The target is an FKBP-type peptidyl-prolyl cis-trans isomerase from Tenacibaculum, or possibly one domain of it.

Target sequence: MRKILYLFIAVLSFSCSNNSLDPEEDIDYETINEADIQSYITENNLTPEKSETGLYYIIENEGTGNSPFYNSNVKVNYKGYFLSKEIFDERTEVDLNLSEVISGFREGVQYLKEGGNITLIIPSKLAYGDRGQFTIPPGAVIIFEVALLSIN

Starting minibinder: DELRRFMRRLIDEEEDEEARRRLRRALRELMREAEDPEERLRRFREFSREMRRFFRRRPDMREREAEYYRPLRKYFQEHIGRRMIYKDEQ

Co-folded model of the target and the binder:
Amino acid sequence: MRKILYLFIAVLSFSCSNNSLDPEEDIDYETINEADIQSYITENNLTPEKSETGLYYIIENEGTGNSPFYNSNVKVNYKGYFLSKEIFDERTEVDLNLSEVISGFREGVQYLKEGGNITLIIPSKLAYGDRGQFTIPPGAVIIFEVALLSIN
Amino acid sequence: DELRRFMRRLIDEEEDEEARRRLRRALRELMREAEDPEERLRRFREFSREMRRFFRRRPDMREREAEYYRPLRKYFQEHIGRRMIYKDEQ
């Protein structure tokens, strides 16, 4: 009798789960992002480095002088776009505190010295995640081209 | 503007009256005039949250959701203008 009751409850829970689950919340963006990044890399003949966090990056020009810390105030130029190449933000000579920005950007800029340029291909887990933010869609891979102009 | 036009089309096509009312309300609240930039940002944040909730429950609307983000970005650039580089805000 207890086994029959348990089985009946399991069936009801299964039905409720199917009706209550948000399809987008079940999406494995980490796996999708990796596949999409690999396709992008191949299609564009790129050879990025991959960090232990999963950040992809290409140091275009390392720069000379000092590297910033995770909480440095810096002046940068940046262009942010999706794998489709659609630009979502572009700024010149802006001051930022690296502790306030998305983690992929913060990590990647620390690979540069002053005057350096880097391209960052950022999986969503290091950017805006499964939910996105404002105008960034859920699970979006984003690319930043960054020039580190100065450490303030 | 493009976002208003997109939203009116989405509202006109919506068969569920409650969903239609929620979309209409969200658009109206977003478009209400405000001179305070913080109030405009707050309204935009609420609108974005409502639209993500709406699309999250509608896998049949994946293509329509993809079409939504471009006019949304244009509206944001023209009326909010905040940098996108920052991590999630409080």

All structures and shifts in binding described here are computed predictions, not measurements.

## Mutant 1

What happens when the binder's loop changes from arginine 83 to proline?

Prediction: Computed binding goes up, and the change is kept. Arg83 touches the target's Val94 and hydrogen-bonds to its Asp95 backbone, but sits beside the like-charged Arg91. In a shifted pose, proline retains only the Arg91 contact. Less repulsion or a stiffer loop may explain the gain.

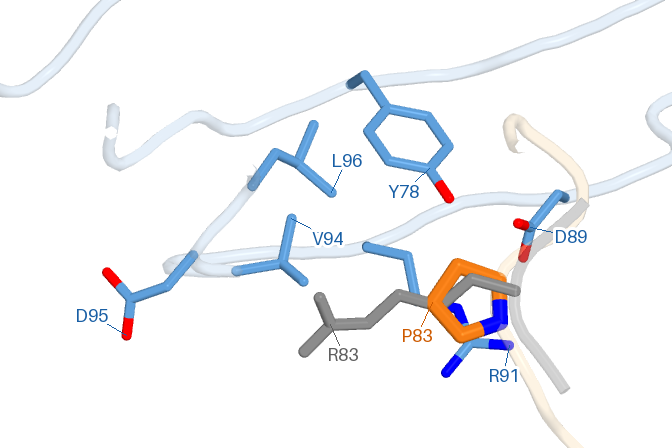
Arginine 83 to proline near the target's Arg91, Val94 and Asp95, with the old side chain gray, the new one orange and target residues blue. Dashes in these pictures mark polar contacts in a single prediction; the text follows the consensus of the predictions, so the two can differ.

## Mutant 2

How does the binder fare with tyrosine 69 to glutamine and glycine 81 to tryptophan?

Prediction: Computed binding drops sharply, with no reliable pose. In the best design so far, Tyr69 in helix 4 covers the target's Thr135 to Pro138, and the Gly81 backbone bonds to its Arg91. Either losing the ring or crowding the loop could be responsible.

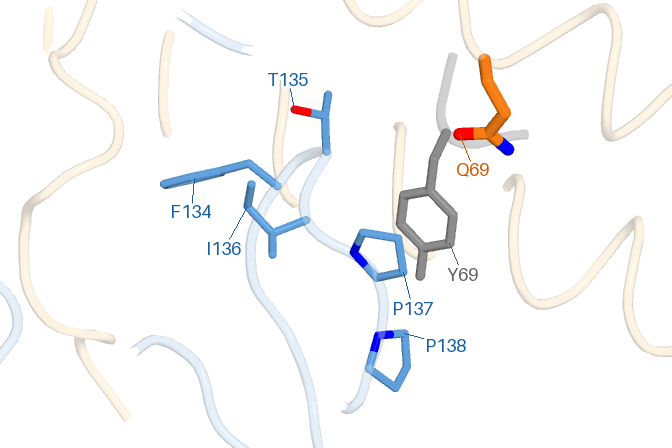
Tyrosine 69 to glutamine, with the target's Phe134 to Pro138.

## Mutant 3

What about arginine 57 to glutamine, glutamine 77 to glutamate and tyrosine 86 to phenylalanine?

Prediction: Computed binding holds about level, so none is kept. Position 57 has no lasting contact either way, and 77 loses a hydrogen bond to the target's Phe88 backbone. Phe86 meets the target's Leu96, Glu100 and Val101 as tyrosine does, suggesting the hydroxyl is dispensable.

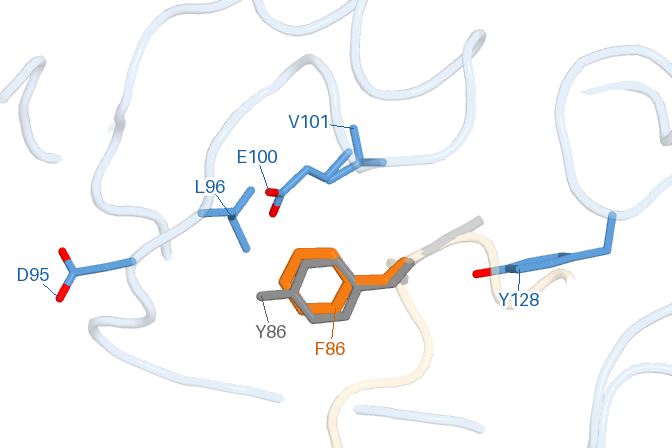
Tyrosine 86 to phenylalanine, with the target's Leu96, Glu100 and Val101.

## Mutant 4

What does tyrosine 86 to glycine do?

Prediction: Computed binding goes down, and tyrosine stays. Its ring rests against the target's Leu96, Glu100 and Val101, whereas glycine only grazes this region. Lost packing and a floppier loop are plausible costs in this sequence.

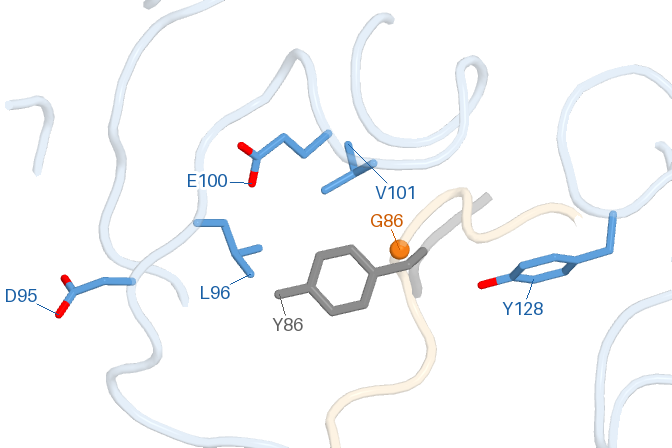
Tyrosine 86 to glycine, with the target's Leu96, Glu100, Val101 and Tyr128.

## Mutant 5

Do arginine 62 to tyrosine and glutamine 90 to lysine make a difference?

Prediction: There is little movement in computed binding, and neither is kept. Arg62 in helix 4 brushes the target's Ile27, and the terminal Gln90 touches its Gln133. Neither replacement holds a contact, so both interactions seem peripheral.

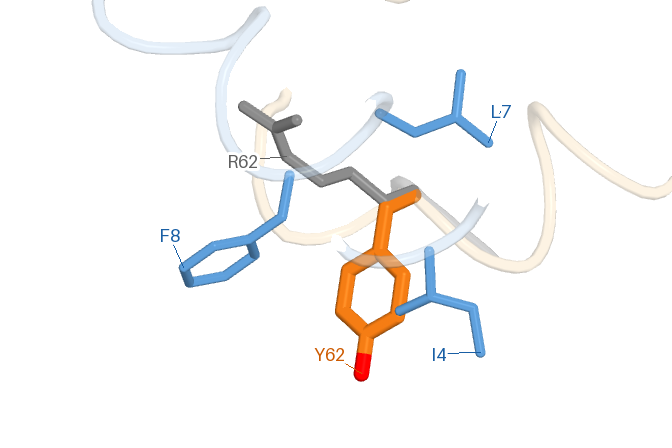
Arginine 62 to tyrosine, with the old binder overlaid on the new pose and the target's Ile4, Leu7 and Phe8.

## Mutant 6

What if arginine 62 to tyrosine comes with phenylalanine 44 to tyrosine and glutamate 89 to alanine?

Prediction: Computed binding falls steeply, and all are discarded. Position 44 in helix 3 keeps the target's Phe134 but loses Thr135. Ala89 loses Phe134 and only skims Gln133, while Tyr62 grazes the target's Tyr6. Since mutant 5 tolerates Tyr62, the other changes are likelier causes.

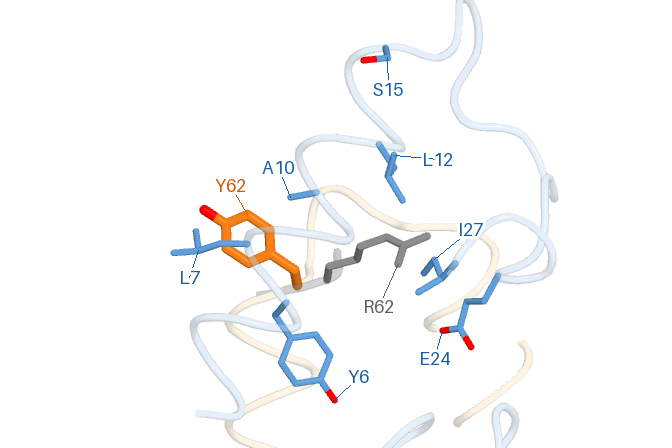
Arginine 62 to tyrosine, with the target's Tyr6, Glu24 and Ile27.

## Mutant 7

In the binder's loop, what follows from lysine 87 to methionine?

Prediction: Down goes computed binding, so lysine stays. Methionine removes a like charge near the target's Arg106 and preserves the backbone bond to Glu100. However, it loses lysine's hydrogen bond to the Ser99 backbone and its packing against Glu100, which apparently matter more.

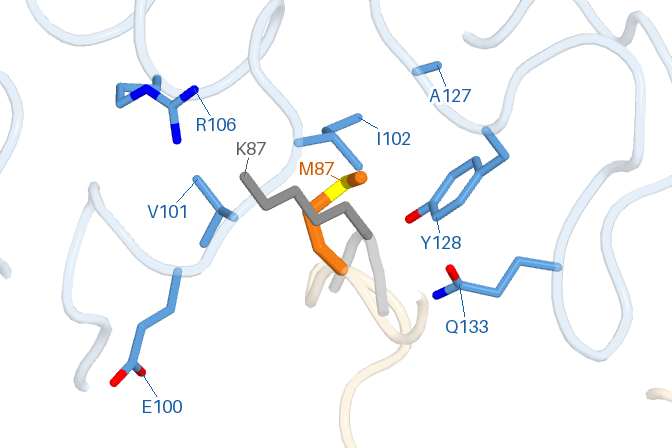
Lysine 87 to methionine, with the target's Glu100, Val101, Ile102 and Arg106.

## Mutant 8

And isoleucine 85 to lysine, in the same loop?

Prediction: Computed binding goes far down, and isoleucine stays. Ile85 occupies a pocket formed by the target's Tyr78, Leu96, Val101, Phe105 and Phe144, and its backbone bonds to Ile102. Lysine reaches only Leu96 as the pose moves, probably because burying a charge among hydrophobic walls is costly.

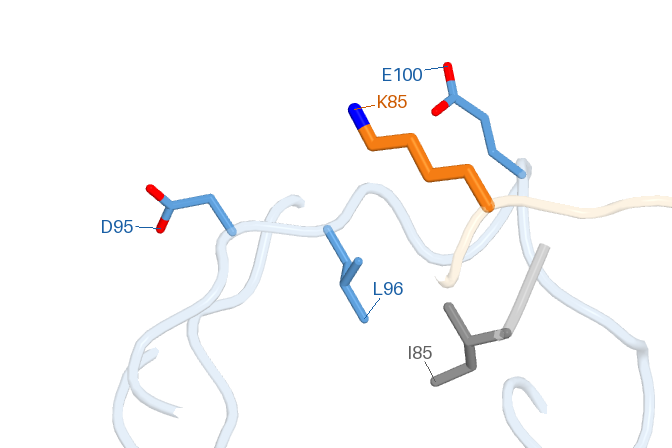
Isoleucine 85 to lysine, with the old binder overlaid on the new pose and the target's Asp95, Leu96 and Glu100.

## Mutant 9

How does helix 4 respond to arginine 62 to lysine, tyrosine 69 to arginine and arginine 73 to tyrosine?

Prediction: A large fall in computed binding rules out this set. Tyr73 lacks arginine's salt bridge to the target's Glu86, its hydrogen bond to the Thr135 backbone and its Phe82 contact. Arg69 pairs with Glu86 but retains only Pro137 of tyrosine's partners, and Lys62 makes no lasting contact. A salt bridge from another position does not seem to compensate.

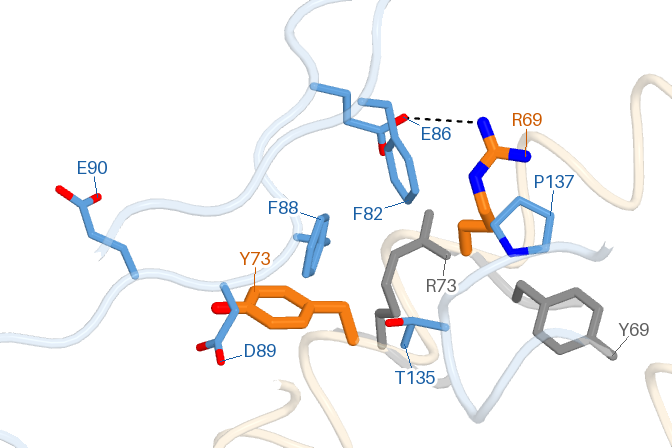
Arginine 73 to tyrosine and tyrosine 69 to arginine, with the target's Phe82, Glu86, Thr135 and Pro137.

## Mutant 10

What comes of arginine 73 to lysine alone?

Prediction: Computed binding plunges, no dependable pose emerges, and arginine stays. Positive charge alone appears insufficient. Arginine's broad, flat tip can link the target's Glu86 and Thr135 backbone while the side chain lies against Phe82 and Phe88, which lysine probably cannot match.

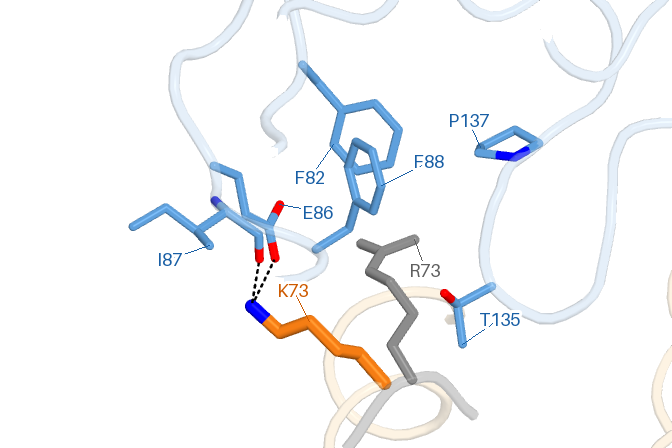
Arginine 73 to lysine, with the target's Phe82, Glu86, Phe88 and Thr135.

## Mutant 11

Where do arginine 45 to tyrosine and arginine 73 to methionine lead?

Prediction: They lower computed binding and are dropped. Position 45 in helix 3 touches the target's Phe134 either way. Met73 fits against the target's Glu86, Ile87, Phe88 and Thr135 but forms neither of arginine's polar bonds, a likely cost. The contacts do not explain why this mutant suffers less than the lysine one.

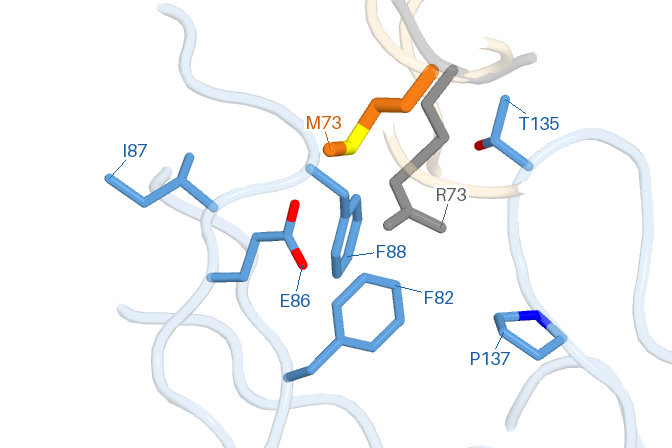
Arginine 73 to methionine, with the target's Glu86, Ile87, Phe88 and Thr135.

## Mutant 12

What is the effect of leucine 72 to methionine, arginine 73 to phenylalanine and glutamate 89 to serine?

Prediction: Computed binding ends up much lower, and none is kept. Phe73 meets the target's Phe88, Asp89 and Thr135 without arginine's polar bonds. Met72 loosens leucine's hold on Thr135, and Ser89 lets go of Gln133 and Phe134. Any of these losses could contribute.

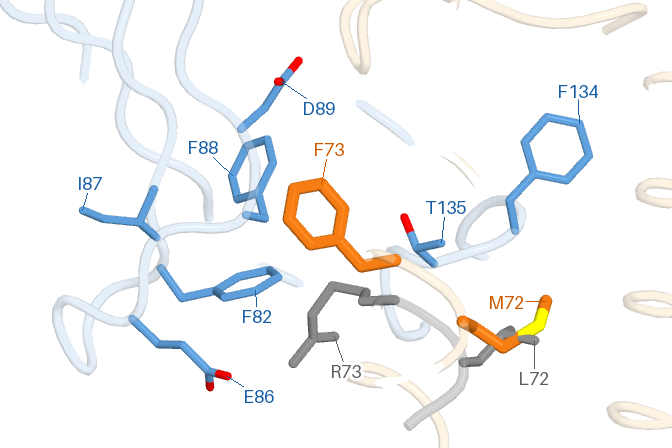
Arginine 73 to phenylalanine and leucine 72 to methionine, with the target's Glu86, Phe88 and Thr135.

## Mutant 13

How does the loop take proline 83 to asparagine, methionine 84 to tyrosine and glutamate 89 to phenylalanine?

Prediction: Computed binding declines, so these are set aside. Asn83 hydrogen-bonds to the target's Arg91, Tyr84 extends beyond Phe88 and Asp89 to Thr135 and Ile136, and Phe89 keeps Phe134 but loses Gln133. Meanwhile the binder's Ile85 and Tyr86 lose the target's Leu96, perhaps outweighing the additions.

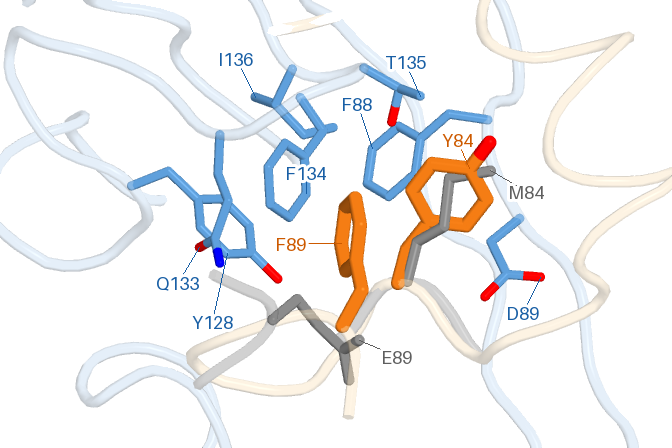
Methionine 84 to tyrosine and glutamate 89 to phenylalanine, with the target's Phe88, Asp89 and Gln133 to Ile136.

## Mutant 14

What do arginine 56 to isoleucine and phenylalanine 76 to histidine bring?

Prediction: Computed binding rises, making this the best design so far. Position 56 in helix 3 has no lasting target contact before or after, and position 76 in helix 4 touches the target's Thr135 either way. The contacts leave the gain unexplained.

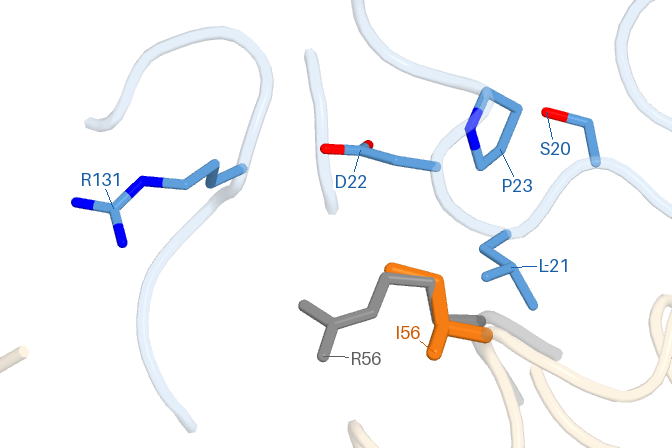
Arginine 56 to isoleucine, with the target's Ser20 to Pro23 and Arg131.

## Mutant 15

What results from leucine 41 to valine, arginine 82 to tyrosine and methionine 84 to leucine?

Prediction: Up goes computed binding, and all are carried forward. In a shifted pose, Val41, Tyr82 and Leu84 each gain contact with the target's Phe134. Leu84 also keeps Phe88 and Asp89 and trades Thr135 for Ile136, while position 82 loses its backbone bond to Arg91. The binder's Arg52 now bonds to the Phe134 backbone. Enclosing that ring plausibly helps, though no single change can be credited.

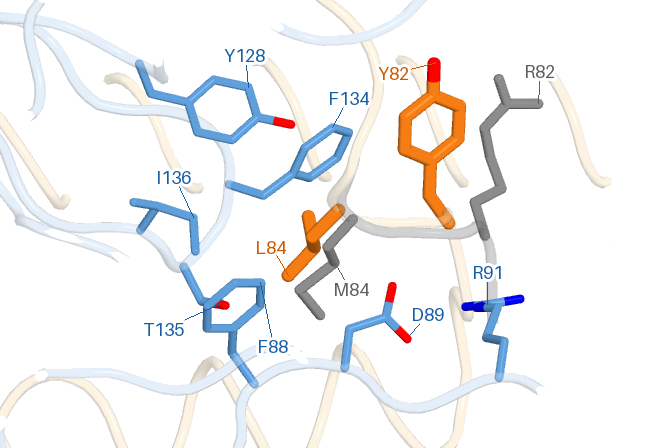
Methionine 84 to leucine and arginine 82 to tyrosine, with the target's Phe88, Asp89, Phe134 and Ile136.

## Mutant 16

What does tyrosine 86 to glycine do in this updated binder?

Prediction: Computed binding sinks a long way, with no trustworthy pose, and tyrosine stays. Removing the ring from the target's Leu96, Glu100 and Val101 costs more than in mutant 4, suggesting that its importance depends on the surrounding sequence.

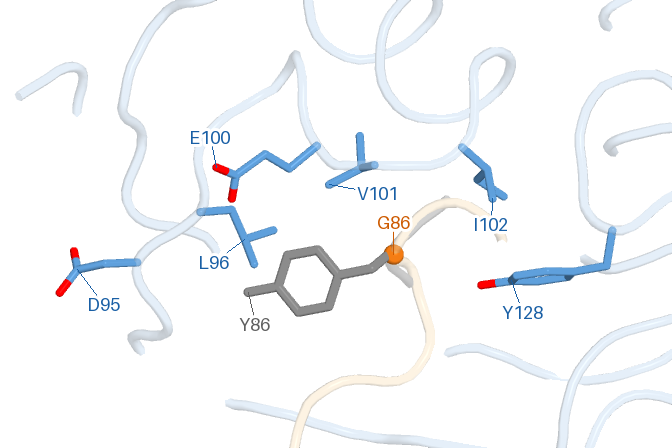
Tyrosine 86 to glycine, with the target's Leu96, Glu100, Val101 and Ile102.

## Mutant 17

What if tyrosine 86 to glycine is joined by glycine 81 to aspartate and isoleucine 85 to proline?

Prediction: Computed binding is roughly unchanged, and the set is not adopted. The pose moves, and Asp81 forms a salt bridge with the target's Arg91. Pro85 fills isoleucine's pocket and also touches Ile102, while Gly86 bonds through its backbone to Tyr128 and Gln133. The salt bridge, a stiffer loop or both may offset the missing ring.

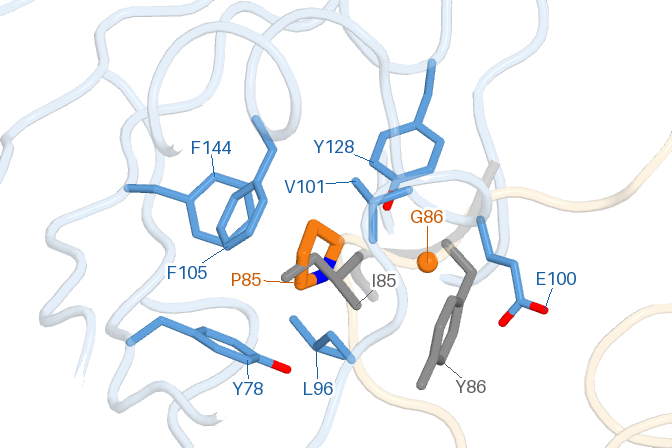
Isoleucine 85 to proline and tyrosine 86 to glycine, with the target's Tyr78, Leu96, Val101, Phe105 and Phe144.

## What the target wants

The overall best is mutant 15, whose computed binding is far above the start, with a confidently modelled interface. It carries Val41, Ile56, His76, Tyr82, Pro83 and Leu84.

Final sequence: DELRRFMRRLIDEEEDEEARRRLRRALRELMREAEDPEERVRRFREFSREMRRFFIRRPDMREREAEYYRPLRKYHQEHIGYPLIYKDEQ

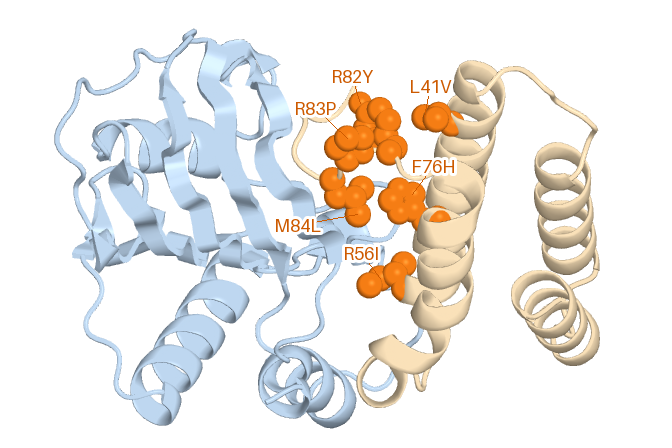
The final complex, with the target pale blue, the binder pale orange and side chains that differ from the start as orange spheres.

The predictions favor a nonpolar residue at binder position 85, in the pocket lined by the target's Tyr78, Leu96, Val101, Phe105 and Phe144. Beside it they favor an aromatic ring at 86, lysine at 87 for the target's Ser99 and Glu100, and proline at 83 against its Arg91. In helix 4, they favor arginine at 73, linking the target's Glu86 and Thr135. With less certainty, they support Tyr69 over the target's Pro137, and Val41, Phe44, Tyr82 and Leu84 around its Phe134.

The predictions argue against burying a charge at 85, putting methionine at 87, replacing Arg73 even with lysine, or removing the ring at 86 without compensating changes nearby.